# Side-chain swaps in a minibinder for a Prevotella nucleotidyl transferase domain protein

The target was a polymerase nucleotidyl transferase domain-containing protein from Prevotella.

Target sequence: MTTRMKHTDVFSSIRNVAMKLKPENGKIILFGSQARGDAHENSDWDILVLLDKDKIEVIDHDKFTYPFWELGWEINAMIHPIVYTSKEWSTLSHTSFRDNVELYGIVLC

Starting binder sequence: NPAEEEEAKFELIKRVYRSLVQRVEARFGGEEREEKLRRVFKAAVKALARAFNLTPSELERRAEEVRRSAQ

The predicted pose of the binder on its target:
């Protein structure tokens, strides 16, 4: 039996995972249509993990993104996590992607 | 070197995609597996678009390379 959670319950579940992961000297930010308020029923939950380190490694993806993928599979929500370093994030200045995250993003932790 | 950094980002996107495909295939079967695989691929396409400032045709080519990397 598949149960689809309400929007508020999905947000709370995501925030709970974010708080458990809580990167040292980093941030976890909800962005995209769910953060802007223009999401539709099948919209992704876009999650950005910013890490204060020099280079992202495969183990960082395992540690900081797989829990969000697993949550989405468990609660039948489309949760899409991505990881950047603060340095990589700074190089995206003047892109629409970074501008939208900075303008509308919701810091979860 | 910037070209090496870009290639490294692309290889990382491919490795993350392959890892997720393996996890879906280990956990799900049938139609549910196919649905999850489509969603994982969609996420990889979004990652490419955000990382590389690509034209639509360049994005399509890169996305196909990612898809083939897990076959």
């Amino acid at each position: 039996m598949t149960t689809r959670m309400k929007h508020t319950d999905v947000f709370s579940s995501i925030r709970n995972v974010a708080m458990k992961l809580k990167p040292e000297n980093g941030k976890i930010i909800l962005f995209g249509s769910q953060a802007r308020g223009d999401a539709h029923e099948n919209s992704d939950w876009d999650i950005l993990v910013l890490l204060d380190k020099d280079k992202i490694e495969v183990i960082d993806h395992d540690k900081f993104t797989y829990p969000f993928w697993e949550l989405g599979w468990e609660i039948n929500a489309m949760i899409h996590p991505i990881v950047y370093t603060s340095k990589e994030w700074s190089t995206l200045s003047h892109t629409s992607f970074r501008d939208n995250v900075e303008l509308y993003g919701i810091v979860l932790c | 070197n910037p070209a090496e950094e870009e290639e490294a980002k692309f290889e990382l996107i491919k490795r993350v995609y392959r890892s997720l495909v393996q996890r879906v295939e280990a956990r799900f079967g049938g139609e549910e597996r196919e649905e999850k695989l489509r969603r994982v691929f969609k996420a990889a396409v979004k990652a490419l678009a955000r990382a590389f400032n690509l034209t639509p045709s360049e994005l399509e080519r890169r996305a196909e390379e990612v898809r083939r990397s897990a076959q």

Every structure here was predicted, and each effect on binding came from a computed assessment of the interface rather than a measurement.

## Round 1: Phe28Ala

Swapping Phe28, in the loop between the binder's helices, for alanine had a large negative predicted effect. The phenylalanine had rested against the target's Trp73, and without it the binder could not be placed on the target with confidence. Alanine's methyl group covers little of a tryptophan, so the ring was probably an anchor. The starting design remained the parent sequence, the one on which the next swap was made.

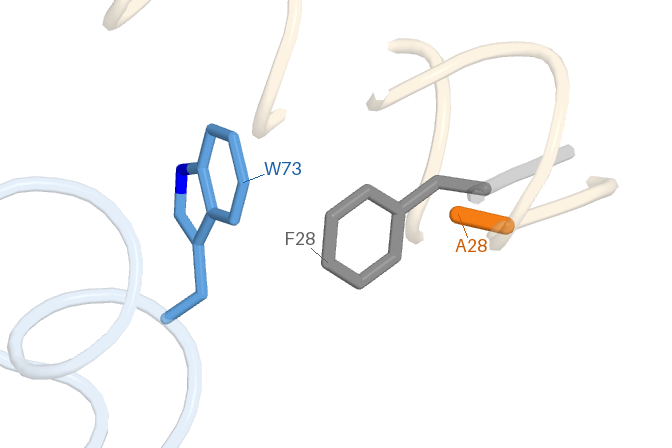
Phe28Ala beside target Trp73, with the old side chain in gray, the new one in orange and the target in blue. Here and below, any dashes link polar atoms that lie close in one sampled model; the discussion ignores those that don't recur across predictions.

## Round 2: Lys36Arg

Lys36Arg, in the binder's second helix, scored below the parent sequence and was dropped. Like lysine, arginine lay against target Trp73, and it added a hydrogen bond to that residue's backbone. Elsewhere, binder Leu12 lost touch with target Val58. The new bond may have come at the expense of the overall fit, though the contacts did not settle the cause.

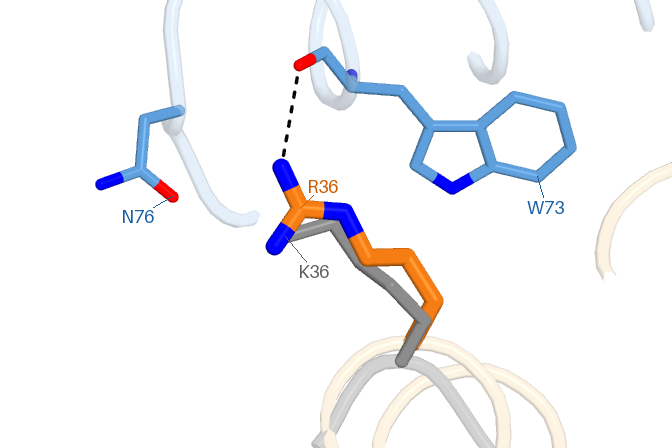
Lys36Arg with target Trp73 and Asn76.

## Round 3: Val16Glu

With Val16Glu in the first helix, the modelled interaction got much stronger. Valine had simply leaned on target His61, whereas glutamate kept that contact and hydrogen-bonded to the histidine. Binder Lys9 also gained a salt bridge to target Glu88, although binder Leu12 left target Val58. Either glutamate's polar tip or its longer reach could have helped. This variant became the parent sequence.

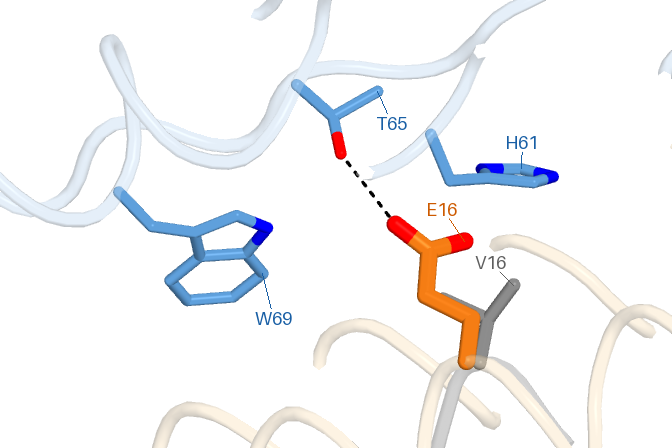
Val16Glu among target His61, Thr65 and Trp69.

## Round 4: Arg27Phe

Arg27Phe, at the end of the first helix, ranked far lower than the parent sequence and was discarded. Arginine had paired its charge with target Glu70 while lying against target Trp73. Phenylalanine found no lasting contact, and binder Glu16 lost its hydrogen bond to target His61. A nearby tryptophan was evidently not enough to make an aromatic ring useful here.

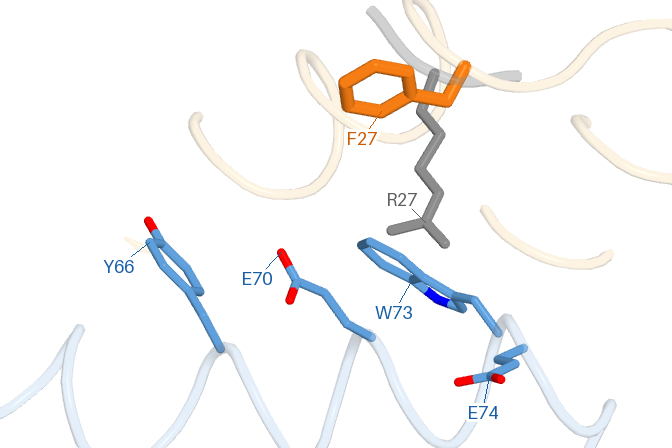
Arg27Phe with target Tyr66, Glu70, Trp73 and Glu74.

## Round 5: Arg39Leu and Ala51Gly

The second-helix swaps Arg39Leu and Ala51Gly left the ranking essentially unchanged, and neither was kept. Leucine sat against target Met78 as arginine had, suggesting that a hydrocarbon chain sufficed for that contact. Position 51 stayed on the fringe, where alanine grazed target Tyr84 and glycine grazed Tyr84 and Leu92. New polar links from binder Arg15 to target Asp62 and from binder Lys36 to target Asn76 brought no net gain.

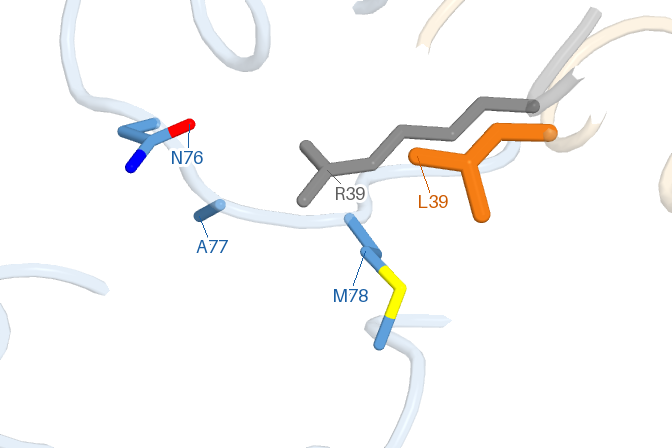
Arg39Leu beside target Asn76, Ala77 and Met78.

## Round 6: Glu16Trp and Arg39Ile

Pairing Glu16Trp with Arg39Ile, one in each helix, made the modelled interaction much weaker. Tryptophan still touched target His61 but made no hydrogen bond to it, and the salt bridge from binder Lys9 to target Glu88 disappeared. Isoleucine contacted target Met78 and His80. The bulky tryptophan was a plausible cause, but neither swap was tested alone. The parent sequence stayed as it was.

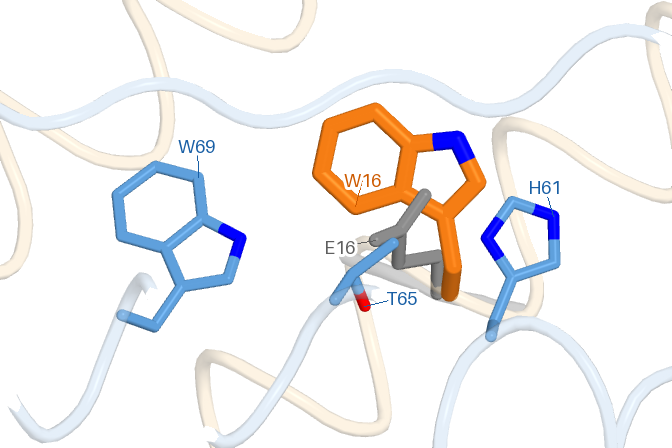
Glu16Trp with target His61, Thr65 and Trp69.

## Round 7: Arg15Asn and Glu16Arg

The predicted effect of Arg15Asn and Glu16Arg, neighbors in the first helix, was negative, so both were set aside. Asparagine gave up the contact with target Val58, while Arg16 preserved the hydrogen bond to target His61. Nearby, binder Leu12 came away from target Ile56 and His61, and binder Lys9 lost its salt bridge. This apparent loosening of the first helix may have outweighed the second helix's new contacts with target Asn76 and Met78.

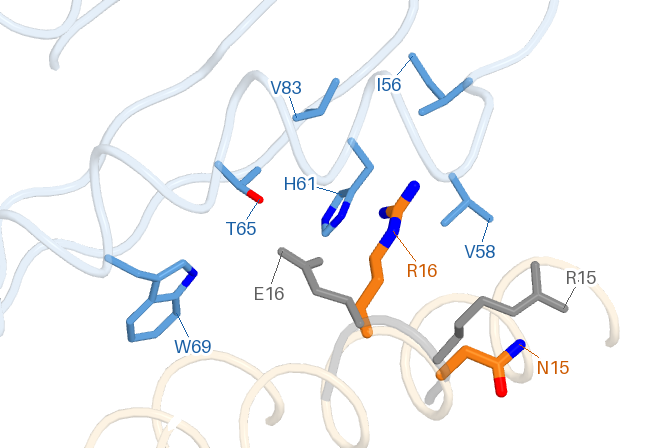
Arg15Asn and Glu16Arg with target Ile56, Val58, His61, Thr65, Trp69 and Val83.

## Round 8: Glu16Leu

Glu16Leu scored about level with the parent sequence. Leucine could not hydrogen-bond to target His61, but it nestled against that residue, Thr65 and Tyr66. The binder also gained contacts from Leu12 to target Val58 and from Ser19 to target Tyr66, plus a salt bridge from Arg15 to target Asp62. Broader packing could apparently stand in for glutamate's polar contact, so a negative charge was not essential here. Glu16 stayed.

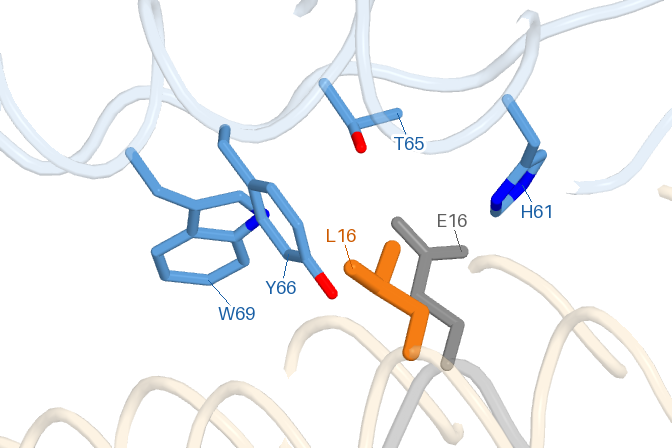
Glu16Leu among target His61, Thr65, Tyr66 and Trp69.

## Round 9: Lys42His

Lys42His, in the second helix, ranked higher and was carried into the parent sequence. Lysine had formed a salt bridge with target Asp44, while histidine only brushed Asp44 and His80. Binder Arg15 gained a salt bridge to target Asp62, but binder Leu12 left target Ile56 and binder Glu16 lost its hydrogen bond to target His61. These contacts did not readily explain the gain, though they suggested that the lysine's salt bridge was dispensable.

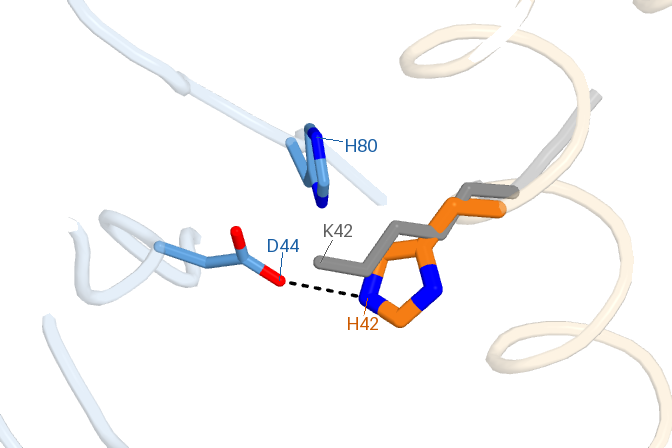
Lys42His next to target Asp44 and His80.

## Round 10: Arg50Tyr

Farther along the second helix, Arg50Tyr had no appreciable predicted effect. Arginine had lain against target Phe31 and Phe97 and formed a salt bridge with target Asp46. Tyrosine kept the aromatic neighbors and reached target Ile82, but surrendered the charge pair. Extra nonpolar contact seemed to balance that loss, and the parent sequence retained Arg50.

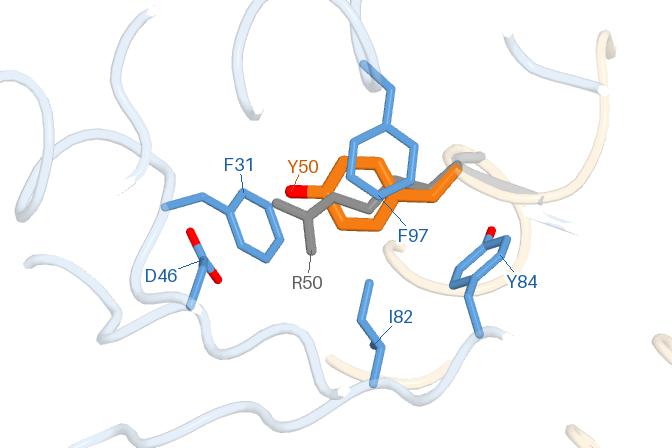
Arg50Tyr with target Phe31, Asp46, Ile82, Tyr84 and Phe97.

## Round 11: Leu12Asn and Ala43Tyr

Leu12Asn in the first helix and Ala43Tyr in the second together scored far below the parent sequence and were dropped. Asparagine replaced packing against target His61 with a hydrogen bond. Tyrosine kept alanine's contacts with target Trp69 and His80, reached Ile82 and bonded to the backbone of Pro81.

However, binder Lys9 lost its hold on target Val83, Tyr84 and Glu88. A large ring in alanine's place may have displaced the binder, although the asparagine could also have contributed.

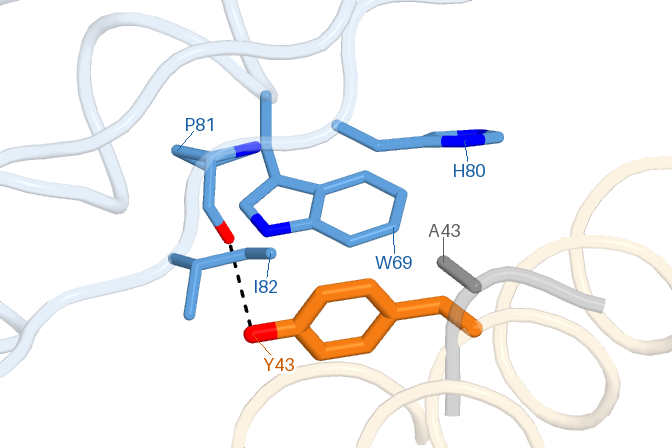
Ala43Tyr among target Trp69, His80, Pro81 and Ile82.

## Round 12: Leu12Lys and Leu20Glu

The modelled interaction became far weaker with Leu12Lys and Leu20Glu in the first helix, and neither was retained. The binder shifted on the target. Lys12 left target His61 for Val83, Tyr84 and Glu88, partly taking over from binder Lys9, while Glu20 touched target Trp69 but lost leucine's contact with Trp73. Binder Arg27 regained its salt bridge to target Glu70, and binder Glu5 lost its bridge to target Lys87. Placing a charge against the tryptophans was probably costly, but its share could not be separated.

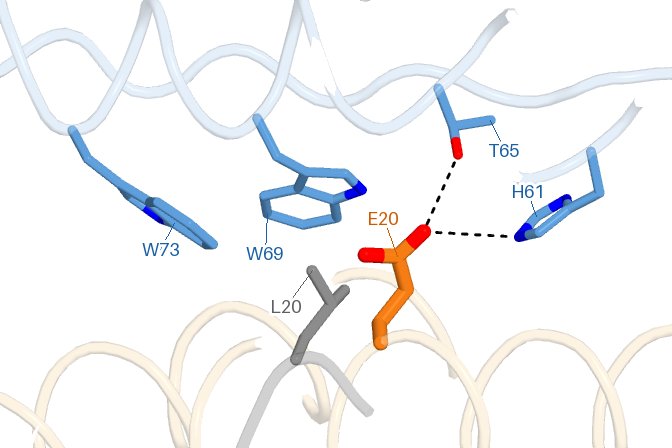
Leu20Glu with target His61, Thr65, Trp69 and Trp73.

## Round 13: Lys9Met and Lys46Tyr

Lys9Met in the first helix, combined with Lys46Tyr in the second, had a strongly negative predicted effect. Methionine still touched target Tyr84 but lacked lysine's salt bridge to Glu88 and its hydrogen bond to the Val83 backbone. Tyrosine rested on target His80 instead of pairing with Asp44 and Asp46. Both swaps removed a positive charge facing acidic target residues, which likely accounted for their joint cost. Both lysines stayed in the parent sequence.

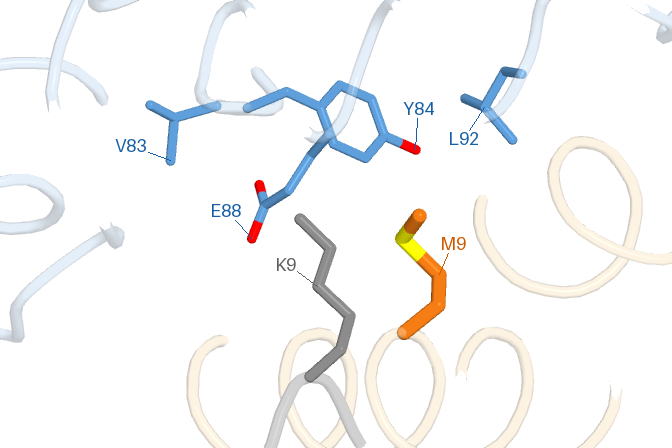
Lys9Met beside target Val83, Tyr84, Glu88 and Leu92.

## Round 14: Glu16Met and Arg39Lys

Glu16Met with Arg39Lys ranked lower than the parent sequence and went no further. Methionine stayed against target His61 but lost the hydrogen bond that glutamate was by then making to target Trp69. Lysine preserved both the positive charge at position 39 and the contact with target Met78. Binder Lys9 also packed less closely with target Glu88. The missing bond may have mattered, although leucine had managed without a polar tip at position 16.

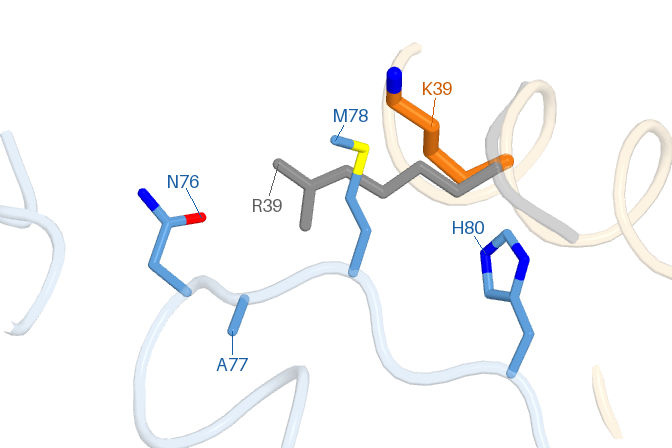
Arg39Lys with target Asn76, Ala77, Met78 and His80.

## Round 15: Leu12Glu and Arg39Asp

Leu12Glu and Arg39Asp, one acid in each helix, scored above the parent sequence, and both were adopted. Glu12 hydrogen-bonded to target His61 and lay against it and Ile56, despite the like charge of target Glu88 nearby. Asp39 kept the contact with target Met78, hydrogen-bonded to target His80 and removed a positive charge from beside target Arg4.

Binder Glu16 again bonded to His61, binder Arg23 replaced Arg15 as the partner of target Asp62, and binder Arg27 paired with target Glu70. Better polar matching plausibly drove the gain, but the credit belonged to the pair.

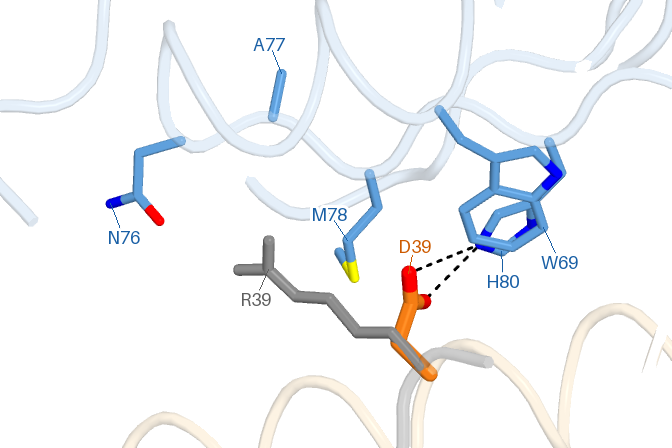
Arg39Asp among target Trp69, Asn76, Ala77, Met78 and His80.

## Round 16: Val40Met and Arg50Trp

The modelled interaction held roughly steady with Val40Met and Arg50Trp in the second helix. Methionine met target Trp69 just as valine had. Tryptophan covered target Phe31, Asp46, Ile82 and Phe97 without arginine's salt bridge, echoing the earlier tyrosine trade. Binder Leu20 gained contact with target Tyr66, while binder Glu16 lost its bond to target His61 and binder Arg23 left target Trp73. Neither swap was kept.

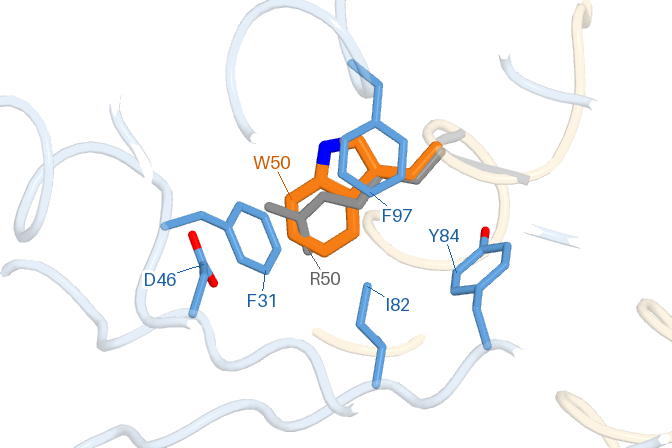
Arg50Trp with target Phe31, Asp46, Ile82, Tyr84 and Phe97.

## Round 17: Glu32Asp

Glu32Asp, near the start of the second helix, ranked about even with the parent sequence and was not adopted. Neither side chain made a persistent contact with the target, so shortening the residue while keeping its charge probably left the interface undisturbed.

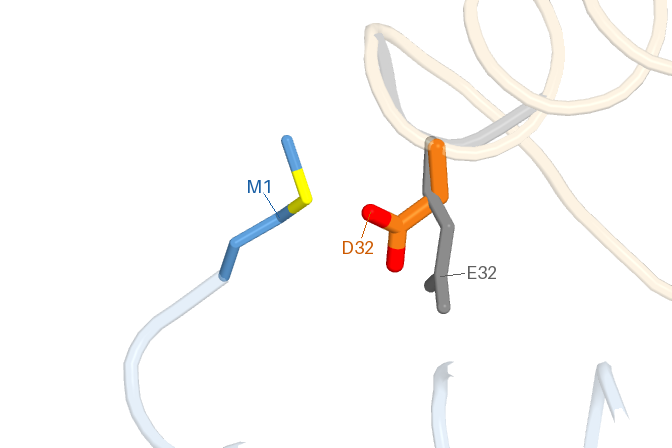
Glu32Asp with target Met1.

## The resulting design

The best design came from round 15 and carried Leu12Glu, Val16Glu, Arg39Asp and Lys42His. It ranked far higher than the starting design, and its interface was predicted with confidence.

Final binder sequence: NPAEEEEAKFEEIKREYRSLVQRVEARFGGEEREEKLRDVFHAAVKALARAFNLTPSELERRAEEVRRSAQ

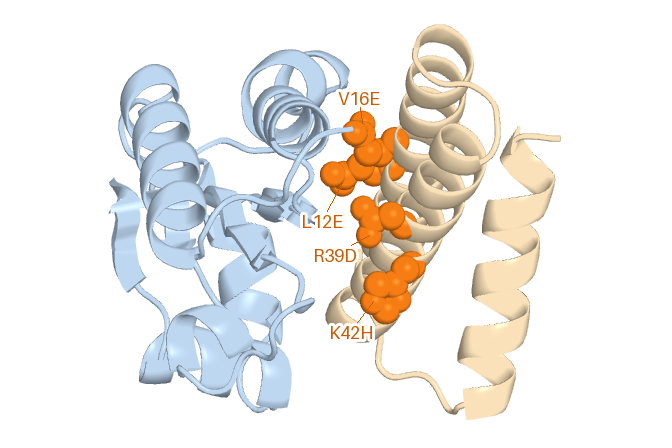
The whole final complex, with the target in pale blue, the binder in pale orange and side chains that differ from the start as orange spheres.

## What this target wants from a binder

The predictions favored nonpolar cover for the target's Trp69 and Trp73. Binder Leu20, Val24, Phe28, Val40 and Ala43 supplied it, helped by the long side chains of Arg23, Arg27 and Lys36. Single swaps supported a ring at position 28, arginine at 27 and lysine over arginine at 36. The case for keeping 20 hydrophobic and 43 small rested on paired swaps.

Around that patch, the models favored positive charges facing the target's acids: binder Lys9 with Glu88, Arg23 with Asp62, Arg27 with Glu70, and Lys46 with Asp44 and Asp46. Not every salt bridge was needed, since histidine outranked lysine at binder position 42 and aromatic rings were tolerated at 50.

Near the target's histidines, the predictions favored hydrogen-bond acceptors, with binder Glu12 at His61 and Asp39 at His80 succeeding as a pair. At binder position 16, glutamate ranked far above valine and leucine did about as well as glutamate. Length alone was no guarantee, as paired swaps containing tryptophan, arginine or methionine there all ranked lower.

The changes to avoid, by these predictions, were those that uncovered the target's tryptophans, stripped the charge from binder position 27 or from 9 and 46 together, or added local contacts while loosening the first helix's hold on the target.